# Side-chain swaps in a minibinder against a DinB family protein

The target is a DinB family protein from Cytophagales, or possibly one domain of it.

Target sequence: MSIHQSALRLLDQLEETIAQLGPNNFSQAIPTLSNATIGQHVRHTLEFFLCLIASSKTSEVNYDNRLHDKTMENDLQLALRTIHDIRAFLKNQREDFPLLLEANYAIDEDELIQIPSSYHRELAYNIEHAIHHMALIKVGVKIAFPHVELPVHFGVASSTVRFQQQQA

The site spans helices and neighbouring loops, mixing histidines with hydrophobic and charged side chains. The binder is a helical miniprotein of 74 residues.

Starting binder: GVDIPALRRRLEEFLIDAEASYKRFGDDPDEVETDFNSDNPADDEQLFNGASDRQEAAFMKAYYQEVIEKLAQQ

The predicted pose of the binder on its target:
């Protein structure tokens, strides 16, 4: 499975899951998640993908400077449209390209460090980032919204799925 | 039935990943103040809106620990 197919699979799982919540549950505080909402984890996840997509025009990616649209965490239809837009980009941009990763590693100063990277390398990072937040979304859904049917292998890396299937 | 132990184990794996990501940035995770408090709305804002990529690793460590504790209460 290509890196793009892995990202698309996770985004499909996310879309399928949140579509079942309805707008009220999407924005509902969940005590087990320390009062975070499903919408907050979804917005945070999607904003990293959007930051990467924007880098296709600048050849630079800085997740510390990612745009925030807090309305997304309270607007299920906006989140679904955002997933659709990210999927469209991933389907059309298959080729790798060089990127400059910019980050501030100093705790108490604005010192930018620039690291050579690539679109595929950053997409791999975005996949791992999404997997971490999807594990938290799974906790929230399983505890607070048991009527939601999670896809098989929700938030599980494609390599882990293939390994488990070979062990069967 | 909800498999609470499997959910906890998965998050415990991610605690290790969060700590490793934080060390990749050259800081000792034990030296950074991780005072996340779920009852403080400013900490939630810091986690989802204000944290740099580096700061996210530290806040996510504290966040996973809190969620794991709350799962133990289920």
């Amino acid at each position: 499975m290509s890196i793009h197919q892995s990202a698309l699979r996770l985004l499909d799982q996310l879309e399928e899951t949140i579509a079942q919540l309805g707008p009220n549950n999407f924005s509902q505080a969940i005590p087990t998640l320390s009062n975070a909402t499903i919408g907050q984890h979804v917005r945070h996840t999607l904003e990293f993908f959007l930051c990467l997509i924007a880098s296709s025009k600048t050849s630079e990616v800085n997740y510390d400077n990612r745009l925030h649209d807090k309305t997304m965490e309270n607007d299920l239809q906006l989140a679904l449209r955002t997933i659709h837009d990210i999927r469209a980009f991933l389907k059309n941009q298959r080729e790798d390209f060089p990127l400059l990763l910019e980050a501030n590693y100093a705790i108490d100063e604005d010192e930018l460090i620039q690291i050579p990277s690539s679109y595929h390398r950053e997409l791999a990072y975005n996949i791992e980032h999404a997997i971490h937040h999807m594990a938290l979304i799974k906790v929230g859904v399983k505890i607070a919204f048991p009527h939601v049917e999670l896809p098989v292998h929700f938030g599980v890396a494609s390599s882990t799925v293939r390994f488990q299937q070979q062990q069967a | 039935g909800v498999d609470i132990p499997a959910l906890r184990r998965r998050l415990e794996e991610f605690l290790i990943d969060a700590e490793a990501s934080y060390k990749r940035f050259g800081d000792d995770p034990d030296e950074v103040e991780t005072d996340f408090n779920s009852d403080n709305p400013a900490d939630d804002e810091q986690l989802f809106n204000g944290a740099s990529d580096r700061q996210e690793a530290a806040f996510m460590k504290a966040y996973y620990q809190e969620v794991i504790e709350k799962l133990a209460q289920q």

All structures and binding effects here come from computational prediction rather than laboratory measurement. Each variant is built on, and compared with, the best one so far, called the working design.

## Serine in place of Phe14

Problem: What does serine do at this first-helix position?

Solution: Predicted affinity is far lower with serine. Phe14 rests against target Ile131, His132 and Ala135, a surface that small, polar serine probably cannot cover. The variant has no reliable placement on the target.

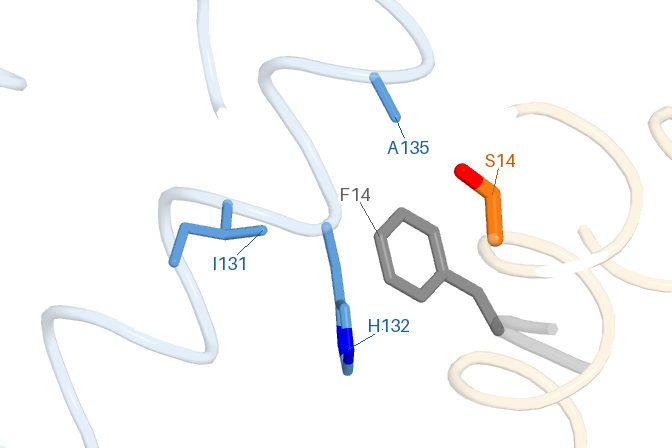
Serine (orange) in place of Phe14 (gray), overlaid on the earlier pose, with target Ile131, His132 and Ala135 (blue). Dashes in these pictures mark polar contacts in a single prediction; the discussion ignores those that don't recur across predictions.

## Proline in place of Asp17

Problem: How does proline fare one turn along?

Solution: With proline, the modelled interface deteriorates sharply, leaving the pose uncertain. Asp17 hydrogen-bonds to target His132; proline cannot replace that bond and may kink the helix.

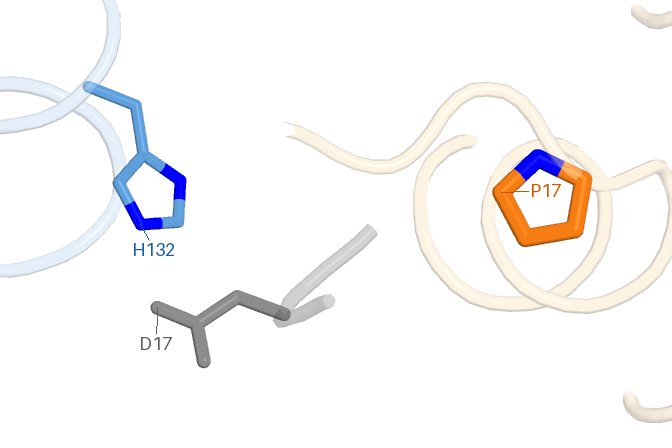
Proline in place of Asp17, overlaid on the earlier pose, with target His132.

## Phenylalanine in place of Val2, valine in place of Lys70

Problem: What follows from swaps near both ends of the binder?

Solution: The pair gives much lower predicted affinity. Val2, in a loop, touches target Lys142, while Lys70, in the third helix, meets target Thr32 and Ser34. The new contacts are uncertain, and neither swap is isolated here.

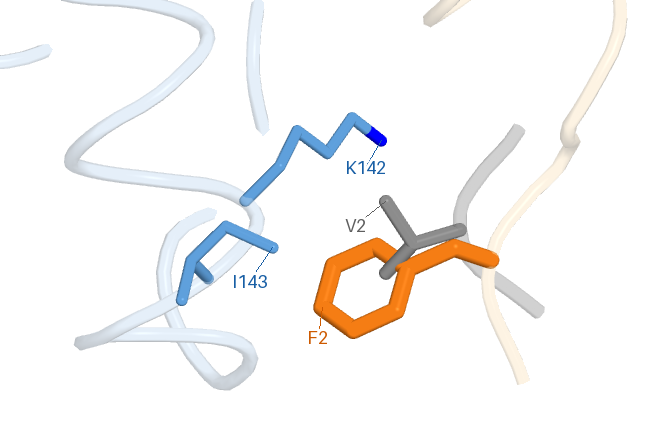
Phenylalanine in place of Val2, overlaid on the earlier pose, with target Lys142 and Ile143.

## Glutamine in place of Tyr64

Problem: Does glutamine suit this third-helix position?

Solution: Glutamine makes the modelled interface deteriorate greatly, and no dependable pose emerges. Tyr64 leans on target Leu136, which probably suits an aromatic ring better than a polar amide.

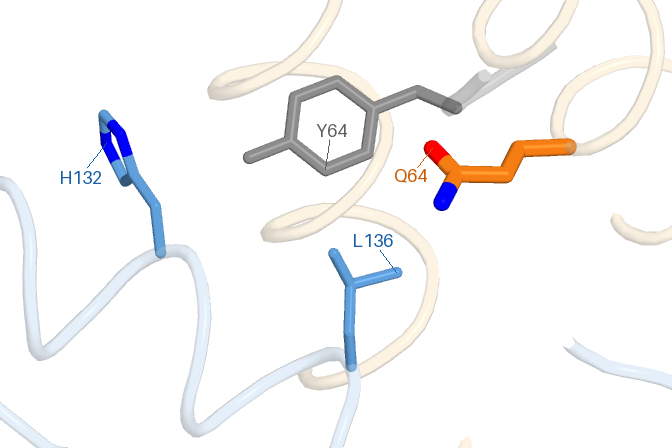
Glutamine in place of Tyr64, overlaid on the earlier pose, with target His132 and Leu136.

## Methionine in place of Phe25, isoleucine in place of Arg54

Problem: How do these first- and third-helix swaps fare together?

Solution: Predicted affinity is lower for the pair. Position 25 moves from target Tyr105 to Tyr125 and Glu128, and position 54 from target Ala106 to Tyr105. Both still touch the target, so the contacts leave the decline unexplained.

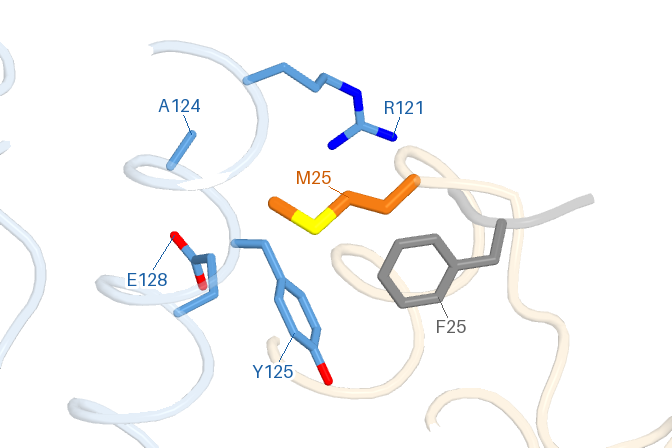
Methionine in place of Phe25, old binder overlaid on the new pose, with target Arg121, Ala124, Tyr125 and Glu128.

## Tryptophan in place of Val67

Problem: What does extra bulk do in the third helix?

Solution: Tryptophan brings far lower predicted affinity. Val67 nestles against target Leu33 and Leu136, where a double ring may not fit, though the variant has no trustworthy pose to confirm this.

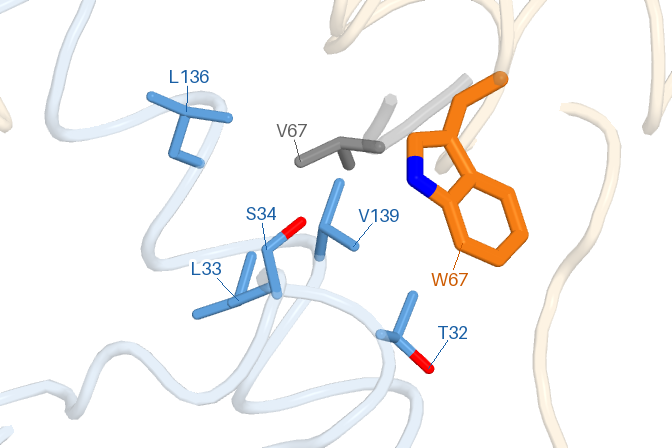
Tryptophan in place of Val67, overlaid on the earlier pose, with target Leu33, Leu136 and Val139.

## Proline in place of Glu45, lysine in place of Leu71

Problem: What if one charge goes and another arrives?

Solution: With both swaps, the modelled interface deteriorates severely and placement becomes unreliable. Glu45, in the second helix, forms a salt bridge with target Lys70; Leu71, in the third, contacts target Thr32, Val139 and Ile143. Either losing the bridge or burying a charge could be responsible.

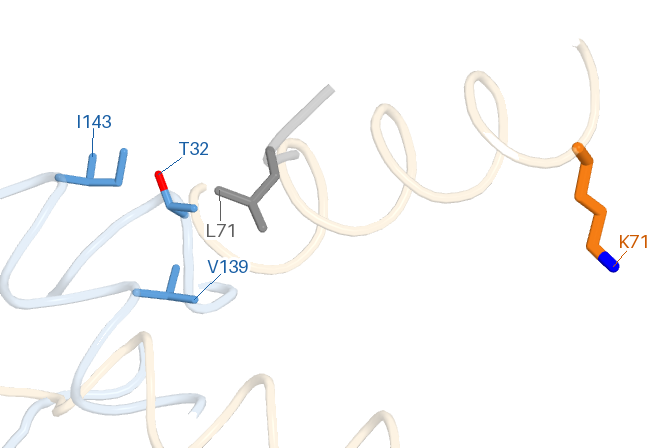
Lysine in place of Leu71, overlaid on the earlier pose, with target Thr32, Val139 and Ile143.

## Leucine in place of Asp27, proline in place of Asp53

Problem: What happens when two aspartates become nonpolar residues?

Solution: The modelled interface improves greatly, and both swaps enter the working design. In its loop, Asp27 has no steady partner, whereas leucine reaches target Tyr125. In the third helix, Pro53 trades hydrogen bonds with target Asp64 and Tyr125 for contact with target Tyr63. Binder Ser21 also gains a hydrogen bond to target Glu128. Nonpolar groups plausibly suit these tyrosine rings, but the credit belongs to the pair.

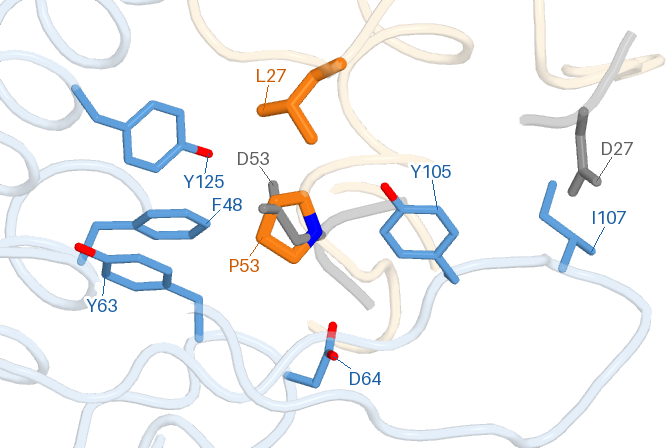
Leucine in place of Asp27 and proline in place of Asp53, with target Tyr63, Asp64, Tyr105 and Tyr125.

## Phenylalanine in place of Pro53, valine in place of Lys70

Problem: How does the third helix take two hydrophobic swaps?

Solution: Together they leave predicted affinity much lower. Phe53 keeps target Tyr63 and adds Tyr125 and a backbone hydrogen bond to Asp64. Val70 loses target Ser34, as do binder Ser38 and Asp39, which may outweigh those gains. Either swap could be responsible.

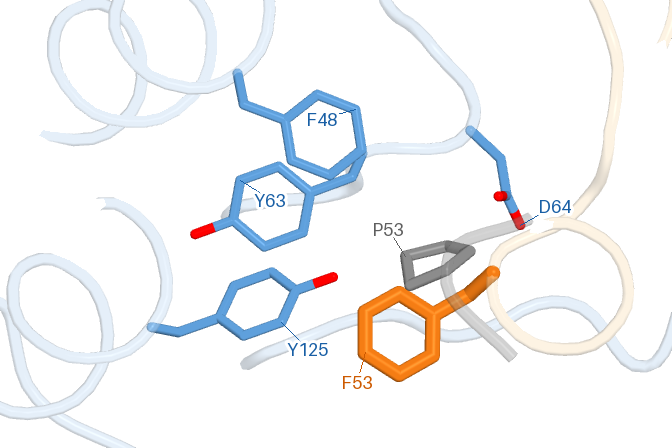
Phenylalanine in place of Pro53, with target Phe48, Tyr63, Asp64 and Tyr125.

## Tyrosine in place of Asn49

Problem: Does a ring suit this second-helix position?

Solution: Predicted affinity is essentially unchanged with tyrosine, so Asn49 stays. Tyrosine keeps the backbone hydrogen bond to target His68 and adds packing, but exchanges a hydrogen bond to target Arg43 for one to Glu73, perhaps an even trade.

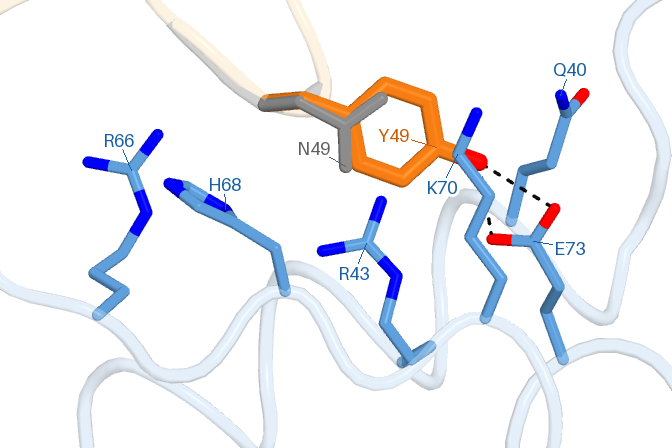
Tyrosine in place of Asn49, with target Arg43, His68, Lys70 and Glu73.

## Leucine in place of Lys70

Problem: What if binder position 70 alone loses its charge?

Solution: The modelled interface deteriorates with leucine. It still touches target Thr32 and Ser34, but binder Asp39 loses its hydrogen bond to Ser34 and binder Tyr64 leaves target Ala135, suggesting an indirect cost.

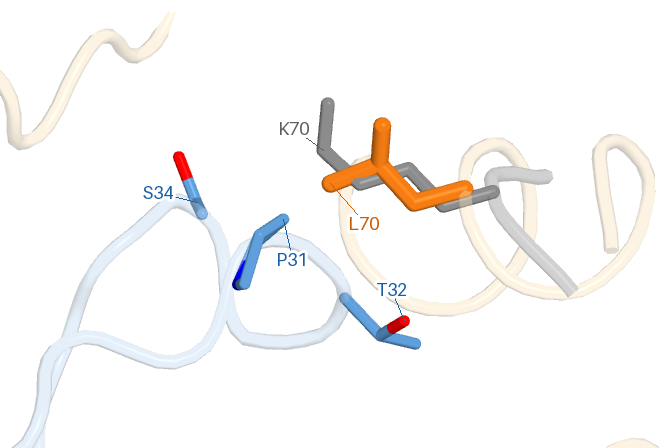
Leucine in place of Lys70, with target Pro31, Thr32 and Ser34.

## Asparagine in place of Arg24

Problem: How does a shorter, neutral residue fare in the first helix?

Solution: Asparagine gives far lower predicted affinity. Arg24 only grazes target Glu128, and asparagine has no steady partner. Binder Ser21 also loses its bond to Glu128, so arginine's charge may help hold this stretch in position.

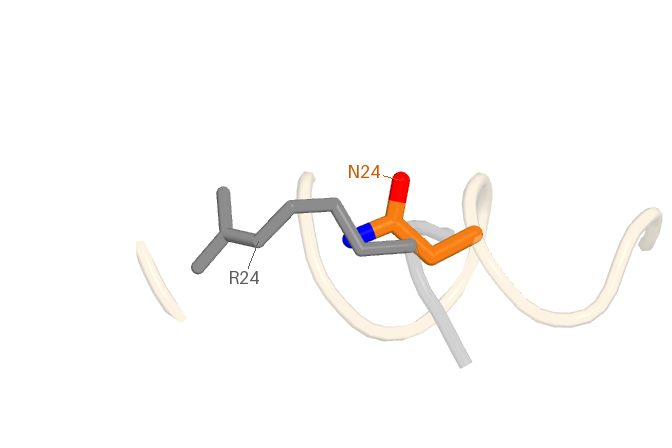
Asparagine in place of Arg24, old binder overlaid on the new pose.

## Glutamate in place of Lys70

Problem: What does reversing this binder charge do?

Solution: Predicted affinity is lower with glutamate. It keeps target Thr32 but loses Ser34, and binder Asp39 and Tyr64 lose the same contacts as with leucine. Lysine may help organise this edge of the interface.

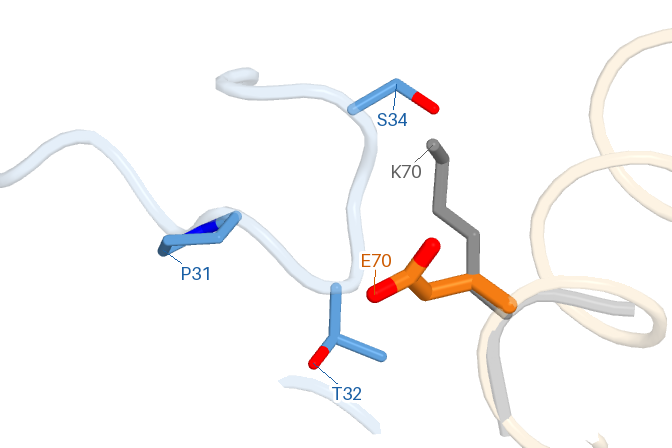
Glutamate in place of Lys70, with target Pro31, Thr32 and Ser34.

## Tryptophan in place of Arg54

Problem: Does a large aromatic suit this third-helix position?

Solution: The modelled interface deteriorates sharply with tryptophan. It touches target Ala103 and Tyr105 but lacks arginine's hydrogen bond to the Tyr105 backbone. Distant contacts around binder Leu7 and Leu11 also change, suggesting the binder shifts.

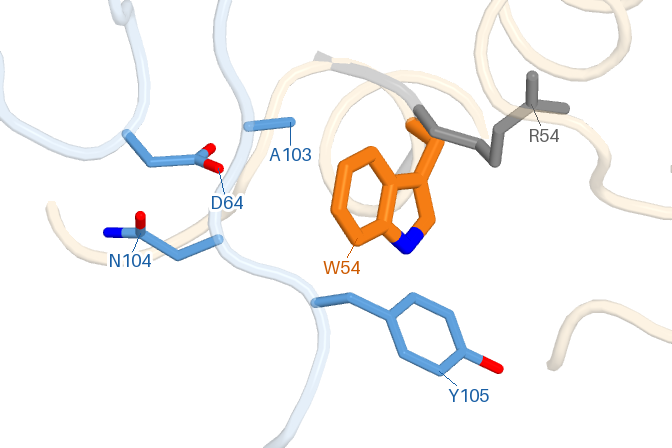
Tryptophan in place of Arg54, with target Ala103, Asn104 and Tyr105.

## Lysine in place of Leu27

Problem: How does a positive charge fare in this loop?

Solution: With lysine, predicted affinity is much lower. Leucine's contact with target Tyr125 disappears, and lysine, like the original aspartate, finds no lasting partner. This position appears to prefer a hydrophobic group to either charge.

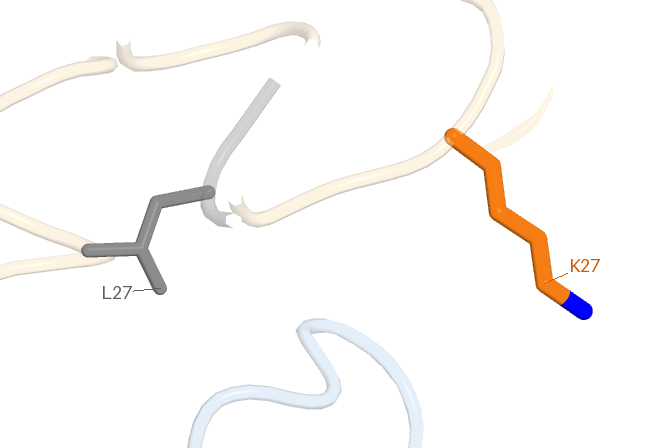
Lysine in place of Leu27, old binder overlaid on the new pose.

## Proline in place of Ser38

Problem: What does proline do in the loop before the second helix?

Solution: Predicted affinity is higher, and proline joins the working design. It rests against target Ser34, to which serine makes a hydrogen bond. A stiffer loop may explain the gain; the contacts alone do not.

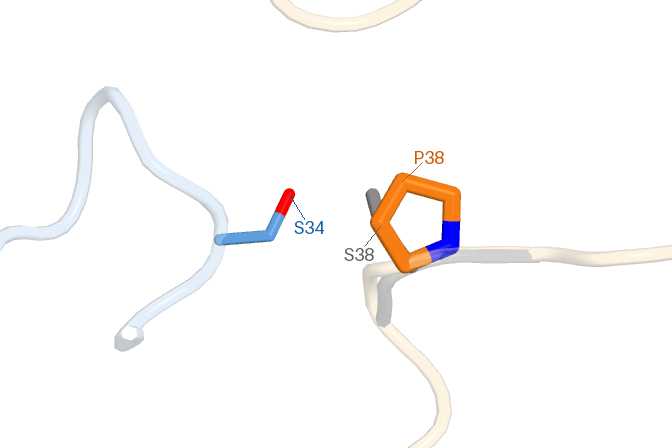
Proline in place of Ser38, with target Ser34.

## Methionine in place of Asp44

Problem: Does methionine suit this second-helix position?

Solution: The modelled interface improves, so methionine is kept. Asp44 just brushes target Ser34, while methionine lightly meets target Leu33 and Ala36. Those nonpolar neighbours may suit it, though such faint contacts are a weak explanation.

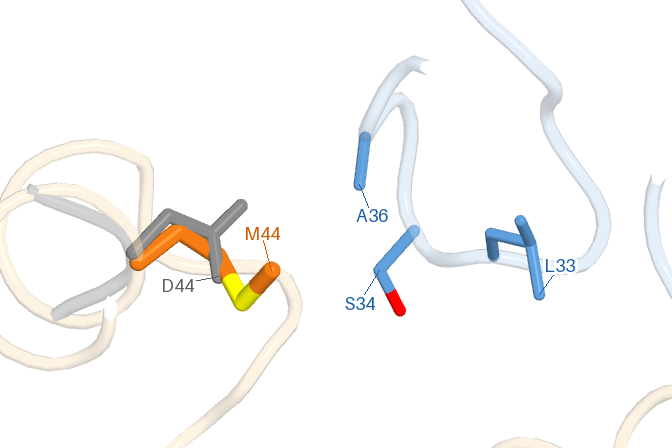
Methionine in place of Asp44, with target Leu33, Ser34 and Ala36.

## What this target wants

The best design carries Leu27, Pro38, Met44 and Pro53, and its predicted affinity is far higher than the starting binder's.

Final binder: GVDIPALRRRLEEFLIDAEASYKRFGLDPDEVETDFNPDNPADMEQLFNGASPRQEAAFMKAYYQEVIEKLAQQ

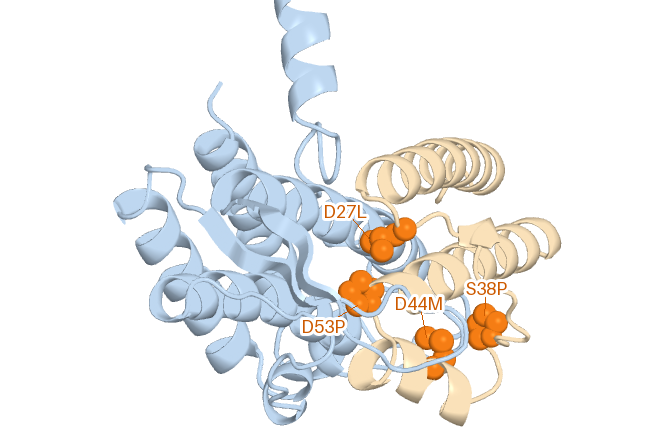
The final complex, with the target pale blue, the binder pale orange and changed side chains as orange spheres.

The predictions favor hydrophobic packing on the target helix bearing Ala135, Leu136, Val139 and Ile143, supplied by binder Leu7, Leu11, Leu71, a compact Val67 and the rings of Phe14 and Tyr64. They also favor nonpolar Leu27 and Pro53 against the target's tyrosines, with Pro38 and Met44 near its Ser34 loop.

Among the binder's polar positions, they favor arginine at 24 and 54 and lysine at 70, while 49 accepts asparagine or tyrosine. Binder Phe48, Glu56, Met60 and Tyr63 engage the target's histidines, though no variant tests them.

The predictions argue against small or polar replacements for the rings at binder positions 14 and 64, proline at 17, tryptophan at 54 or 67, and charge at 27.